A protein surface that carries both acids and arginines is awkward to bind. A side chain that pairs with one charge may crowd another of its own sign, and between the charges lie greasy patches that want to be covered and bare backbone that wants hydrogen bonds. This site has all of these. It belongs to a DUF3108 domain-containing protein from Streptosporangiaceae, and the binder is a nanobody, a single small antibody domain that reaches its target mostly through three loops, CDR1 to CDR3. The structures and outcomes here are all computed: a structure prediction model's interface score, not a lab assay, decided how each variant fared.

Target sequence: MSSRYRHGVIHYMGDGVGVRGREEWTLTAAEDGTRTLRAHCRMFDTDIERDVVHTASAGFRPLRSFVSHRVGGAFLGEGWFVFGEDTLESELLLRDEGRVSQRVPLAGPPPFFVPHAVCCDAWIVPAYDLAAGGPQPLTGGFRSSPRPNGATGPYADELGDLTATLVGEETITVPAGTFPTRHFLLTSDGGAEEHLWTSTDGDWLLIRLRSDRLSSSYELVELRDGG

Starting nanobody: QVQLQESGGGLVQPGGSLRLSCSASGSSIRFFIMGWYRQALGKQRELVANINRIGRTYYIDSVKGRFTISRDNAKNMVYLQMNSLKPEDTAVYFCNAIEIDPEDEDGYTRYWGQGTQVTVSS

Structure prediction before any mutation:
Amino acid sequence: MSSRYRHGVIHYMGDGVGVRGREEWTLTAAEDGTRTLRAHCRMFDTDIERDVVHTASAGFRPLRSFVSHRVGGAFLGEGWFVFGEDTLESELLLRDEGRVSQRVPLAGPPPFFVPHAVCCDAWIVPAYDLAAGGPQPLTGGFRSSPRPNGATGPYADELGDLTATLVGEETITVPAGTFPTRHFLLTSDGGAEEHLWTSTDGDWLLIRLRSDRLSSSYELVELRDGG
Amino acid sequence: QVQLQESGGGLVQPGGSLRLSCSASGSSIRFFIMGWYRQALGKQRELVANINRIGRTYYIDSVKGRFTISRDNAKNMVYLQMNSLKPEDTAVYFCNAIEIDPEDEDGYTRYWGQGTQVTVSS
């Protein structure tokens, strides 16, 4: 399989306020099946910026990530994450704490890592067993911030229980075009629900995400393939 | 807490200009991210322009090059200069202030003005 390069733009939308942010991402798919998403994220109303590089294996398991945060143009923190066989290791530079290292023991390989670029949220669901169907727990995932806006840290934080359910396959239209998708329901602790529509082309691209908890929606507004 | 009062709306022909003003009281706007939103009849409110505390701006695509947001912290004023107005710009325009919680960067409070009508028609 030859390498692929893809580029997209996602709009962040808030209930009652419209488009409030934007994320430009690129995807490089290597010959060995590894994939790297690179994203620049900006919230226009709260002036949060995030830069993300996230690499997953051919099976969409996290291998390594980098996350950098700014608010109002001022540095808050950045970190490098490496997912080994039995540990997650991080090296961080945080505005208020300076240099910090983490070594987090793993009970098993994490199914995903959420670095708070929403294009990367679509890579939660490759861990779902399509053949089995029904509600499935996805346990042992990690995120780079426990806060909803992703503006703290970054540091390794284990995500609580998450249940994924394939609602079905459907074709949806977003500003970037009309796409066949897999529609997932994600349910977290306390019953909070998110709906995630991903591409069916093997790259698991985010086409749409809806979070009722955050009163927000995310849609792909541009998609370009390159060479 | 801050109170916001818009002015400068009105009726204008296509291609014309208006300057909206937002007067703030109760607090200095230097602590806030300031913005303009608009709501056309039958539509959801949408962001038009934002300006952060150090003057960094954002505009939606449909107004880029035609609208300019600015702030005067000394006078506690925010402005929206609207040039080359189109019928599609017809809406109620709202001034908005965002106060970031200094103890929790996830938290913020929005303050809204009452709105001023802009009508662009031939």

Residues are numbered sequentially along each chain. In the starting model, the target's D45 and D47 sit near its arginines R20 and R42, with V17, F44 and T46 close by and R147 on a neighboring loop. The binder's R56 and R110 pair with the acids, while I33, I98 and I100 supply greasy contact.

The first variant combined two CDR2 changes, N52R + Y58L. The binder's N52 hydrogen-bonded to the target's D47, and its Y58 lay against F44. The predicted effect of N52R + Y58L on binding was strongly negative, and the starting design remained the running best. The model no longer settled on a confident pose, so there are no new contacts to read. One plausible reason is that leucine gives up the aromatic ring that faced F44, but the two changes came together and can't be separated.

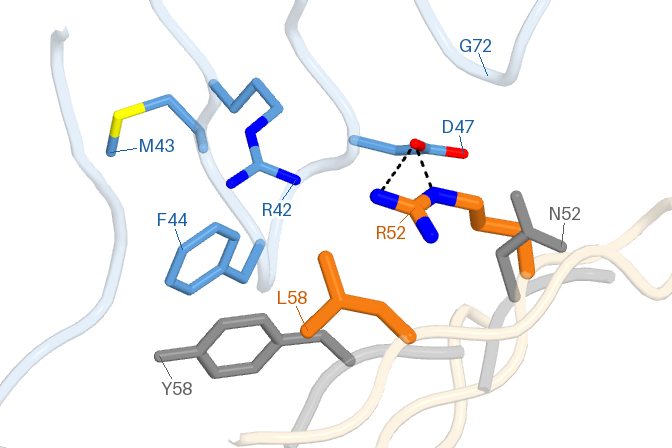
N52R + Y58L in CDR2, with target residues R42, M43, F44, D47 and G72; the old side chains are gray, the new ones orange and the target's residues blue. The close-ups each come from a single predicted structure, whose polar contacts are dashed; a bond that most other predictions lack is treated as absent in the text.

Next came a single change in CDR3, R110→T. The binder's R110 formed a salt bridge with the target's D45, despite sitting close to the like-charged R20. For the R110→T variant, we'd expect binding to be far weaker than the running best's, so the change was dropped. Again no confident pose emerged. Threonine has no charge to offer D45, and the loss of that pairing probably explains much of the damage.

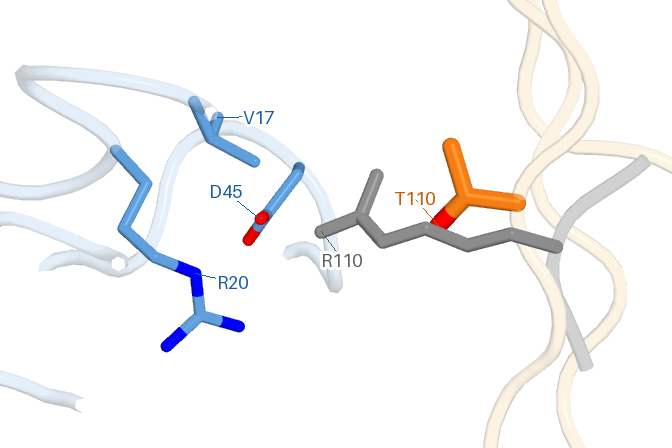
R110→T in CDR3, with target residues V17, R20 and D45.

The third variant paired I54→T in CDR2 with I100→M in CDR3. I54 only grazed the target's G72, while I100 rested against T46. I54→T + I100→M against this target: favorable, by the model's prediction, and a clear enough gain to make this the new running best. M100 kept the contact with T46, and T54 had no steady contact. Nearby, the side chain of N50 picked up a hydrogen bond to the backbone of D45, and I98 now met T46 as well as D45, though I33 and N52 each gave up some packing. Methionine is flexible as well as greasy, which may have helped the loop settle, but nothing here says which of the two changes mattered more.

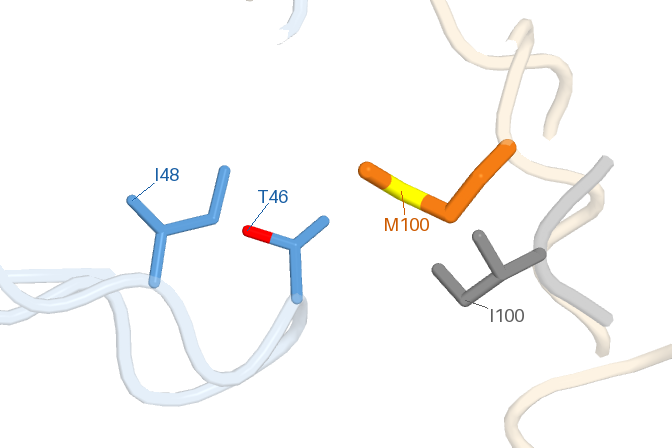
I100→M in CDR3, with target residues T46 and I48.

From that new design, R56→Y in CDR2 was combined with D101→L in CDR3. R56 held a salt bridge with the target's D47 and leaned on G73; D101 had no steady contact. Where R56→Y + D101→L is made, this binder's predicted affinity drops sharply, so neither change was kept. Y56 did little more than brush R42, and I98 lost its contact with T46. Tyrosine can't replace arginine's positive charge beside D47, which is the likeliest source of the trouble.

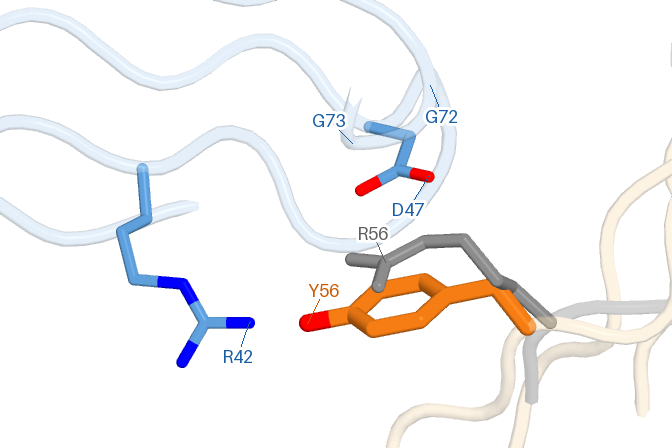
R56→Y in CDR2, with target residues R42, D47, G72 and G73.

D101→L then appeared again, this time with D104→N, also in CDR3. Neither original residue had a steady contact in the running best; the salt bridge from D104 to R147 in the starting model was no longer a dependable feature. The D101→L + D104→N variant's engagement with the target likely remains steady, according to the prediction, and with no gain the running best stayed in place. Neither new residue found a steady partner, and I98 again lost its contact with T46. Removing two negative charges that weren't engaged seems to have cost little. It also suggests that D101→L wasn't the main problem in the previous variant, though D104→N could have masked some harm.

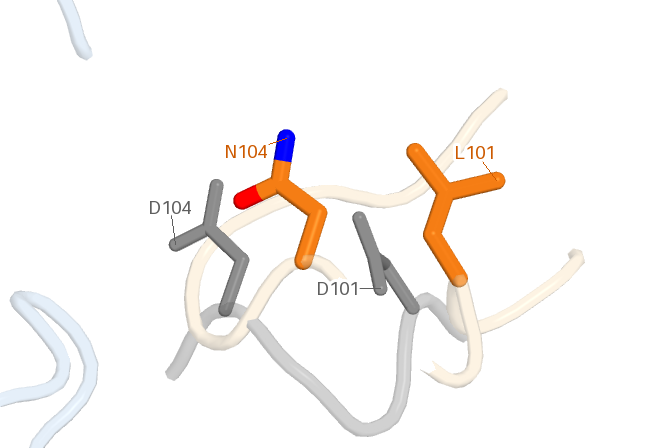
D101→L + D104→N in CDR3, with the old binder laid onto the new pose and no target residue close enough to be drawn.

Another CDR3 pair followed: I98→F + E103→N. I98 packed against the target's D45 and T46, and E103 made only light contact with R147. If I98→F + E103→N is made, the binder is predicted to bind the target much worse, and the running best was unchanged. The model lost its confident pose. Phenylalanine is as greasy as isoleucine but bulkier, so it may simply not fit the space beside D45 and T46, although the part played by E103→N is unknown.

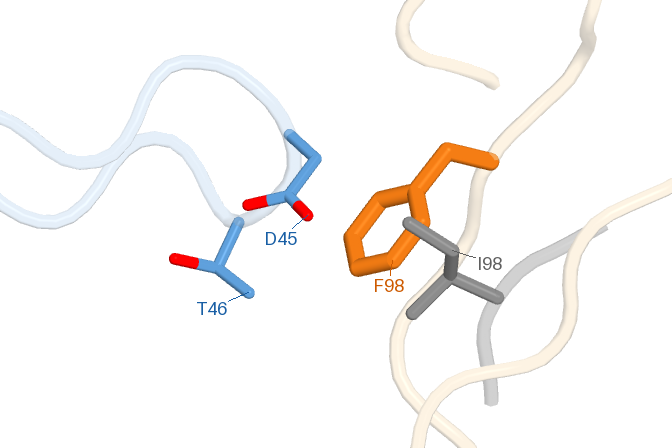
I98→F in CDR3, with target residues D45 and T46.

The same isoleucine changed again in I98→L + Y108→K. Here I98 still covered D45 and T46, while Y108 both hydrogen-bonded to the target's R20 and packed on it. The predicted effect of I98→L + Y108→K on binding was heavily negative, and both changes were set aside. L98 and K108 each kept only a faint version of the old contacts. Lysine brings a positive charge up to the positive R20, a likely source of repulsion. Whether leucine did harm of its own can't be told from this pair.

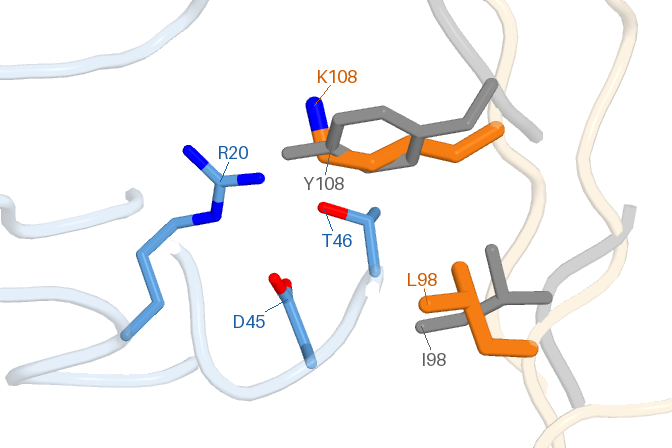
I98→L + Y108→K in CDR3, with target residues R20, D45 and T46.

A single CDR3 change came next, D106→A. In the running best, D106 just skimmed the target's N149. For the D106→A variant, we'd expect binding to be stronger than the running best's, and it became the new running best. A106 itself touched only the edges of N149 and L214. The larger shift was next door, where E105 now formed a salt bridge with the target's R213 and packed against it. Taking away a neighboring negative charge that had little to do may have left E105 freer to pair with that arginine.

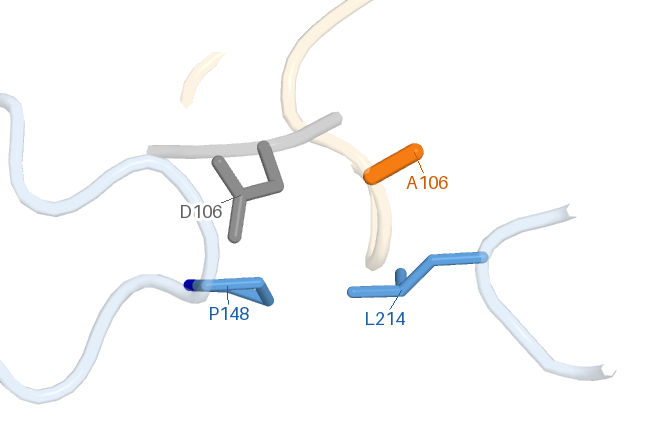
D106→A in CDR3, with target residues P148 and L214.

On this improved design, R56→I was joined with R110→K. R56 paired with D47 and packed on G73; R110 paired with D45 and packed on V17. R56→I + R110→K against this target: strongly unfavorable, as modelled, so both arginines stayed. No confident pose survived. Isoleucine can't pair with D47, which probably hurt. Lysine does keep the positive charge at 110, so its share of the blame is less clear.

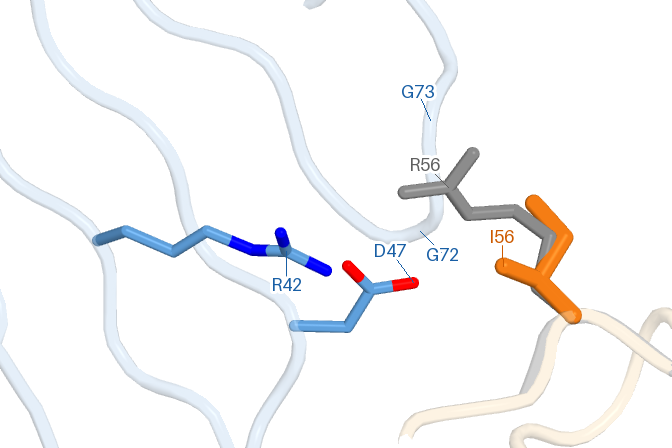
R56→I in CDR2, laid onto the earlier design's pose, with target residues R42, D47, G72 and G73.

Attention moved to CDR1 with I33→N alone. I33 packed against the target's T46. Where I33→N is made, this binder's predicted affinity slips, and the change was not carried forward. N33 did gain a hydrogen bond to the backbone of D45, and D104 regained its salt bridge with R147. Against that, N50 lost its own bond to the D45 backbone and E105 let go of R213. Asparagine trades greasy contact for polar contact, and here the trade probably didn't pay for what was lost around it.

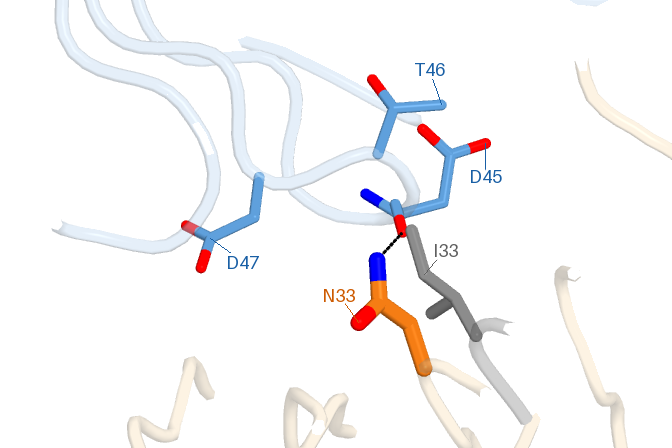
I33→N in CDR1, with target residues D45, T46 and D47.

I33→N returned alongside N52→S in CDR2. As before, I33 covered T46, while N52 hydrogen-bonded to D47. The I33→N + N52→S variant's engagement with the target likely holds level, by the model's estimate, which left the running best where it was. N33 bonded to the backbone of D45 and T46, S52 kept the hydrogen bond to D47 and packed on it, and T54 reached the backbone of G72. E105 still lost its packing on R213. Serine is small and polar enough to keep serving D47, and its presence seems to have offset the cost of N33.

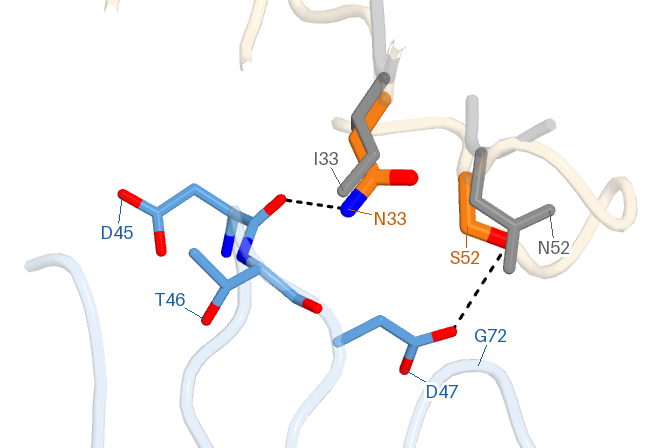
I33→N + N52→S, with target residues D45, T46, D47 and G72.

I33→N also came with a different partner, F31→G, in the same loop. F31 had no steady target contact, and I33 had its usual place against T46. If F31→G + I33→N is made, the binder is predicted to bind the target worse, so the running best held. G31 touched nothing steadily, and N33 again bonded to the D45 backbone while N50 lost its bond there. The decline resembles that of I33→N alone, so the glycine shows no sign of a rescue.

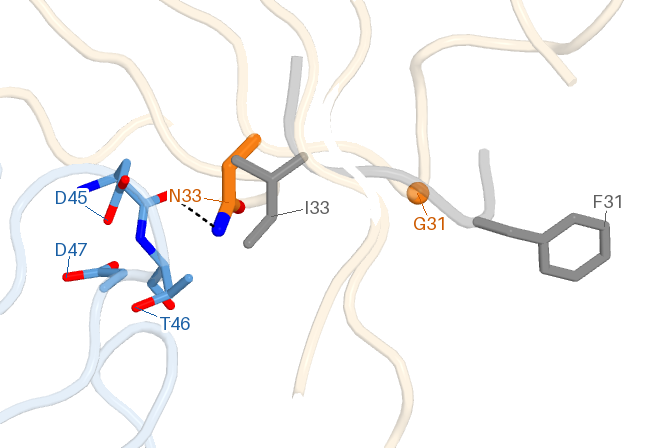
F31→G + I33→N in CDR1, with target residues D45, T46 and D47.

Then R56→A in CDR2 was paired with E105→Y in CDR3. R56 held D47, and E105 held R213 by both charge and packing. The predicted effect of R56→A + E105→Y on binding was severely negative, and the design was left unaltered. A56 had no steady contact. Y105 turned to V71 and L76, with its backbone hydrogen-bonded to N149, and D104 again paired with R147. Those gains evidently didn't make up for two lost salt bridges, the likeliest cause of the fall.

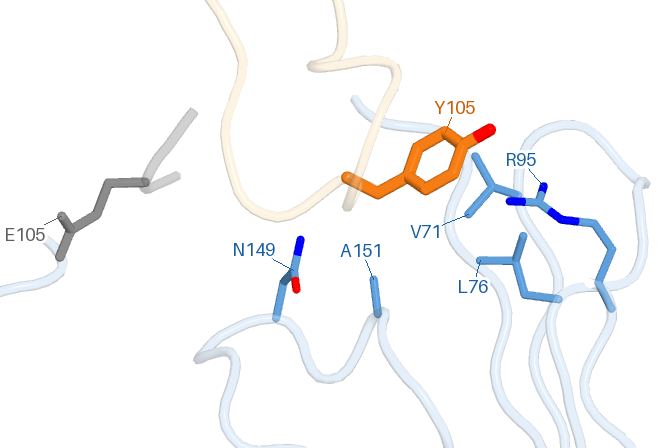
E105→Y in CDR3, with the old binder laid onto the new pose and target residues V71, L76, R95, N149 and A151.

Last was T109→V, a lone CDR3 change at a residue with no steady target contact. For the T109→V variant, we'd expect binding to be weaker than the running best's, and it was not kept. V109 made no steady contact either, so the contacts don't explain the result.

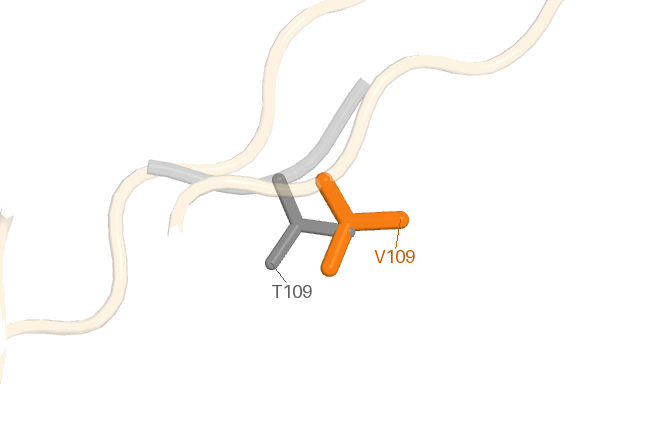
T109→V in CDR3, with no target residue close enough to be drawn.

The overall best is therefore the starting nanobody carrying I54→T, I100→M and D106→A. It is predicted to bind far better than the start, with a confident modelled interface.

Final design: QVQLQESGGGLVQPGGSLRLSCSASGSSIRFFIMGWYRQALGKQRELVANINRTGRTYYIDSVKGRFTISRDNAKNMVYLQMNSLKPEDTAVYFCNAIEMDPEDEAGYTRYWGQGTQVTVSS

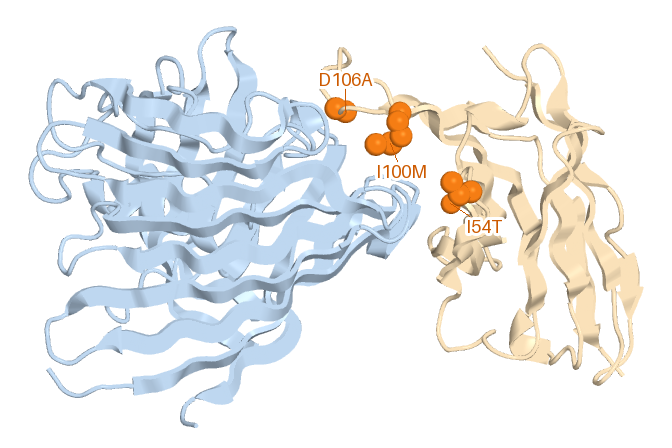
The whole final complex, with the target in pale blue, the binder in pale orange and the side chains that differ from the start as orange spheres.

What does this target want from a binder? Above all, the predictions favor positive charge facing its acids. Arginine at 56 pairs with D47, and every variant that replaced it fell far behind, though always with a second change present. Arginine at 110 pairs with D45; threonine there was badly predicted on its own, and lysine did no better in company. At 105, a glutamate suits R213. Near R20, Y108 offers packing and a hydrogen bond, and a lysine is best avoided.

Between the charges, the site favors greasy side chains of the right shape. Isoleucine at 98 and methionine at 100 cover T46, and both replacements at 98 did poorly, if never alone. Isoleucine is also the better choice at 33, unless a partner such as serine at 52 compensates for asparagine. Position 52 needs a small polar group for D47, and an aromatic ring at 58 suits F44, though arginine and leucine there were only tried together. Y37 and W112, both resting on V17, were never varied, so their worth is untested.

Finally, spare negative charge in CDR3 earns little: losing it at 106 helped, and losing it at 101 and 104 together did no harm. A visible new contact is no guarantee either, since the D104 pairing with R147 returned in two variants that were predicted to be worse. And as T109 shows, a residue that touches nothing can still matter.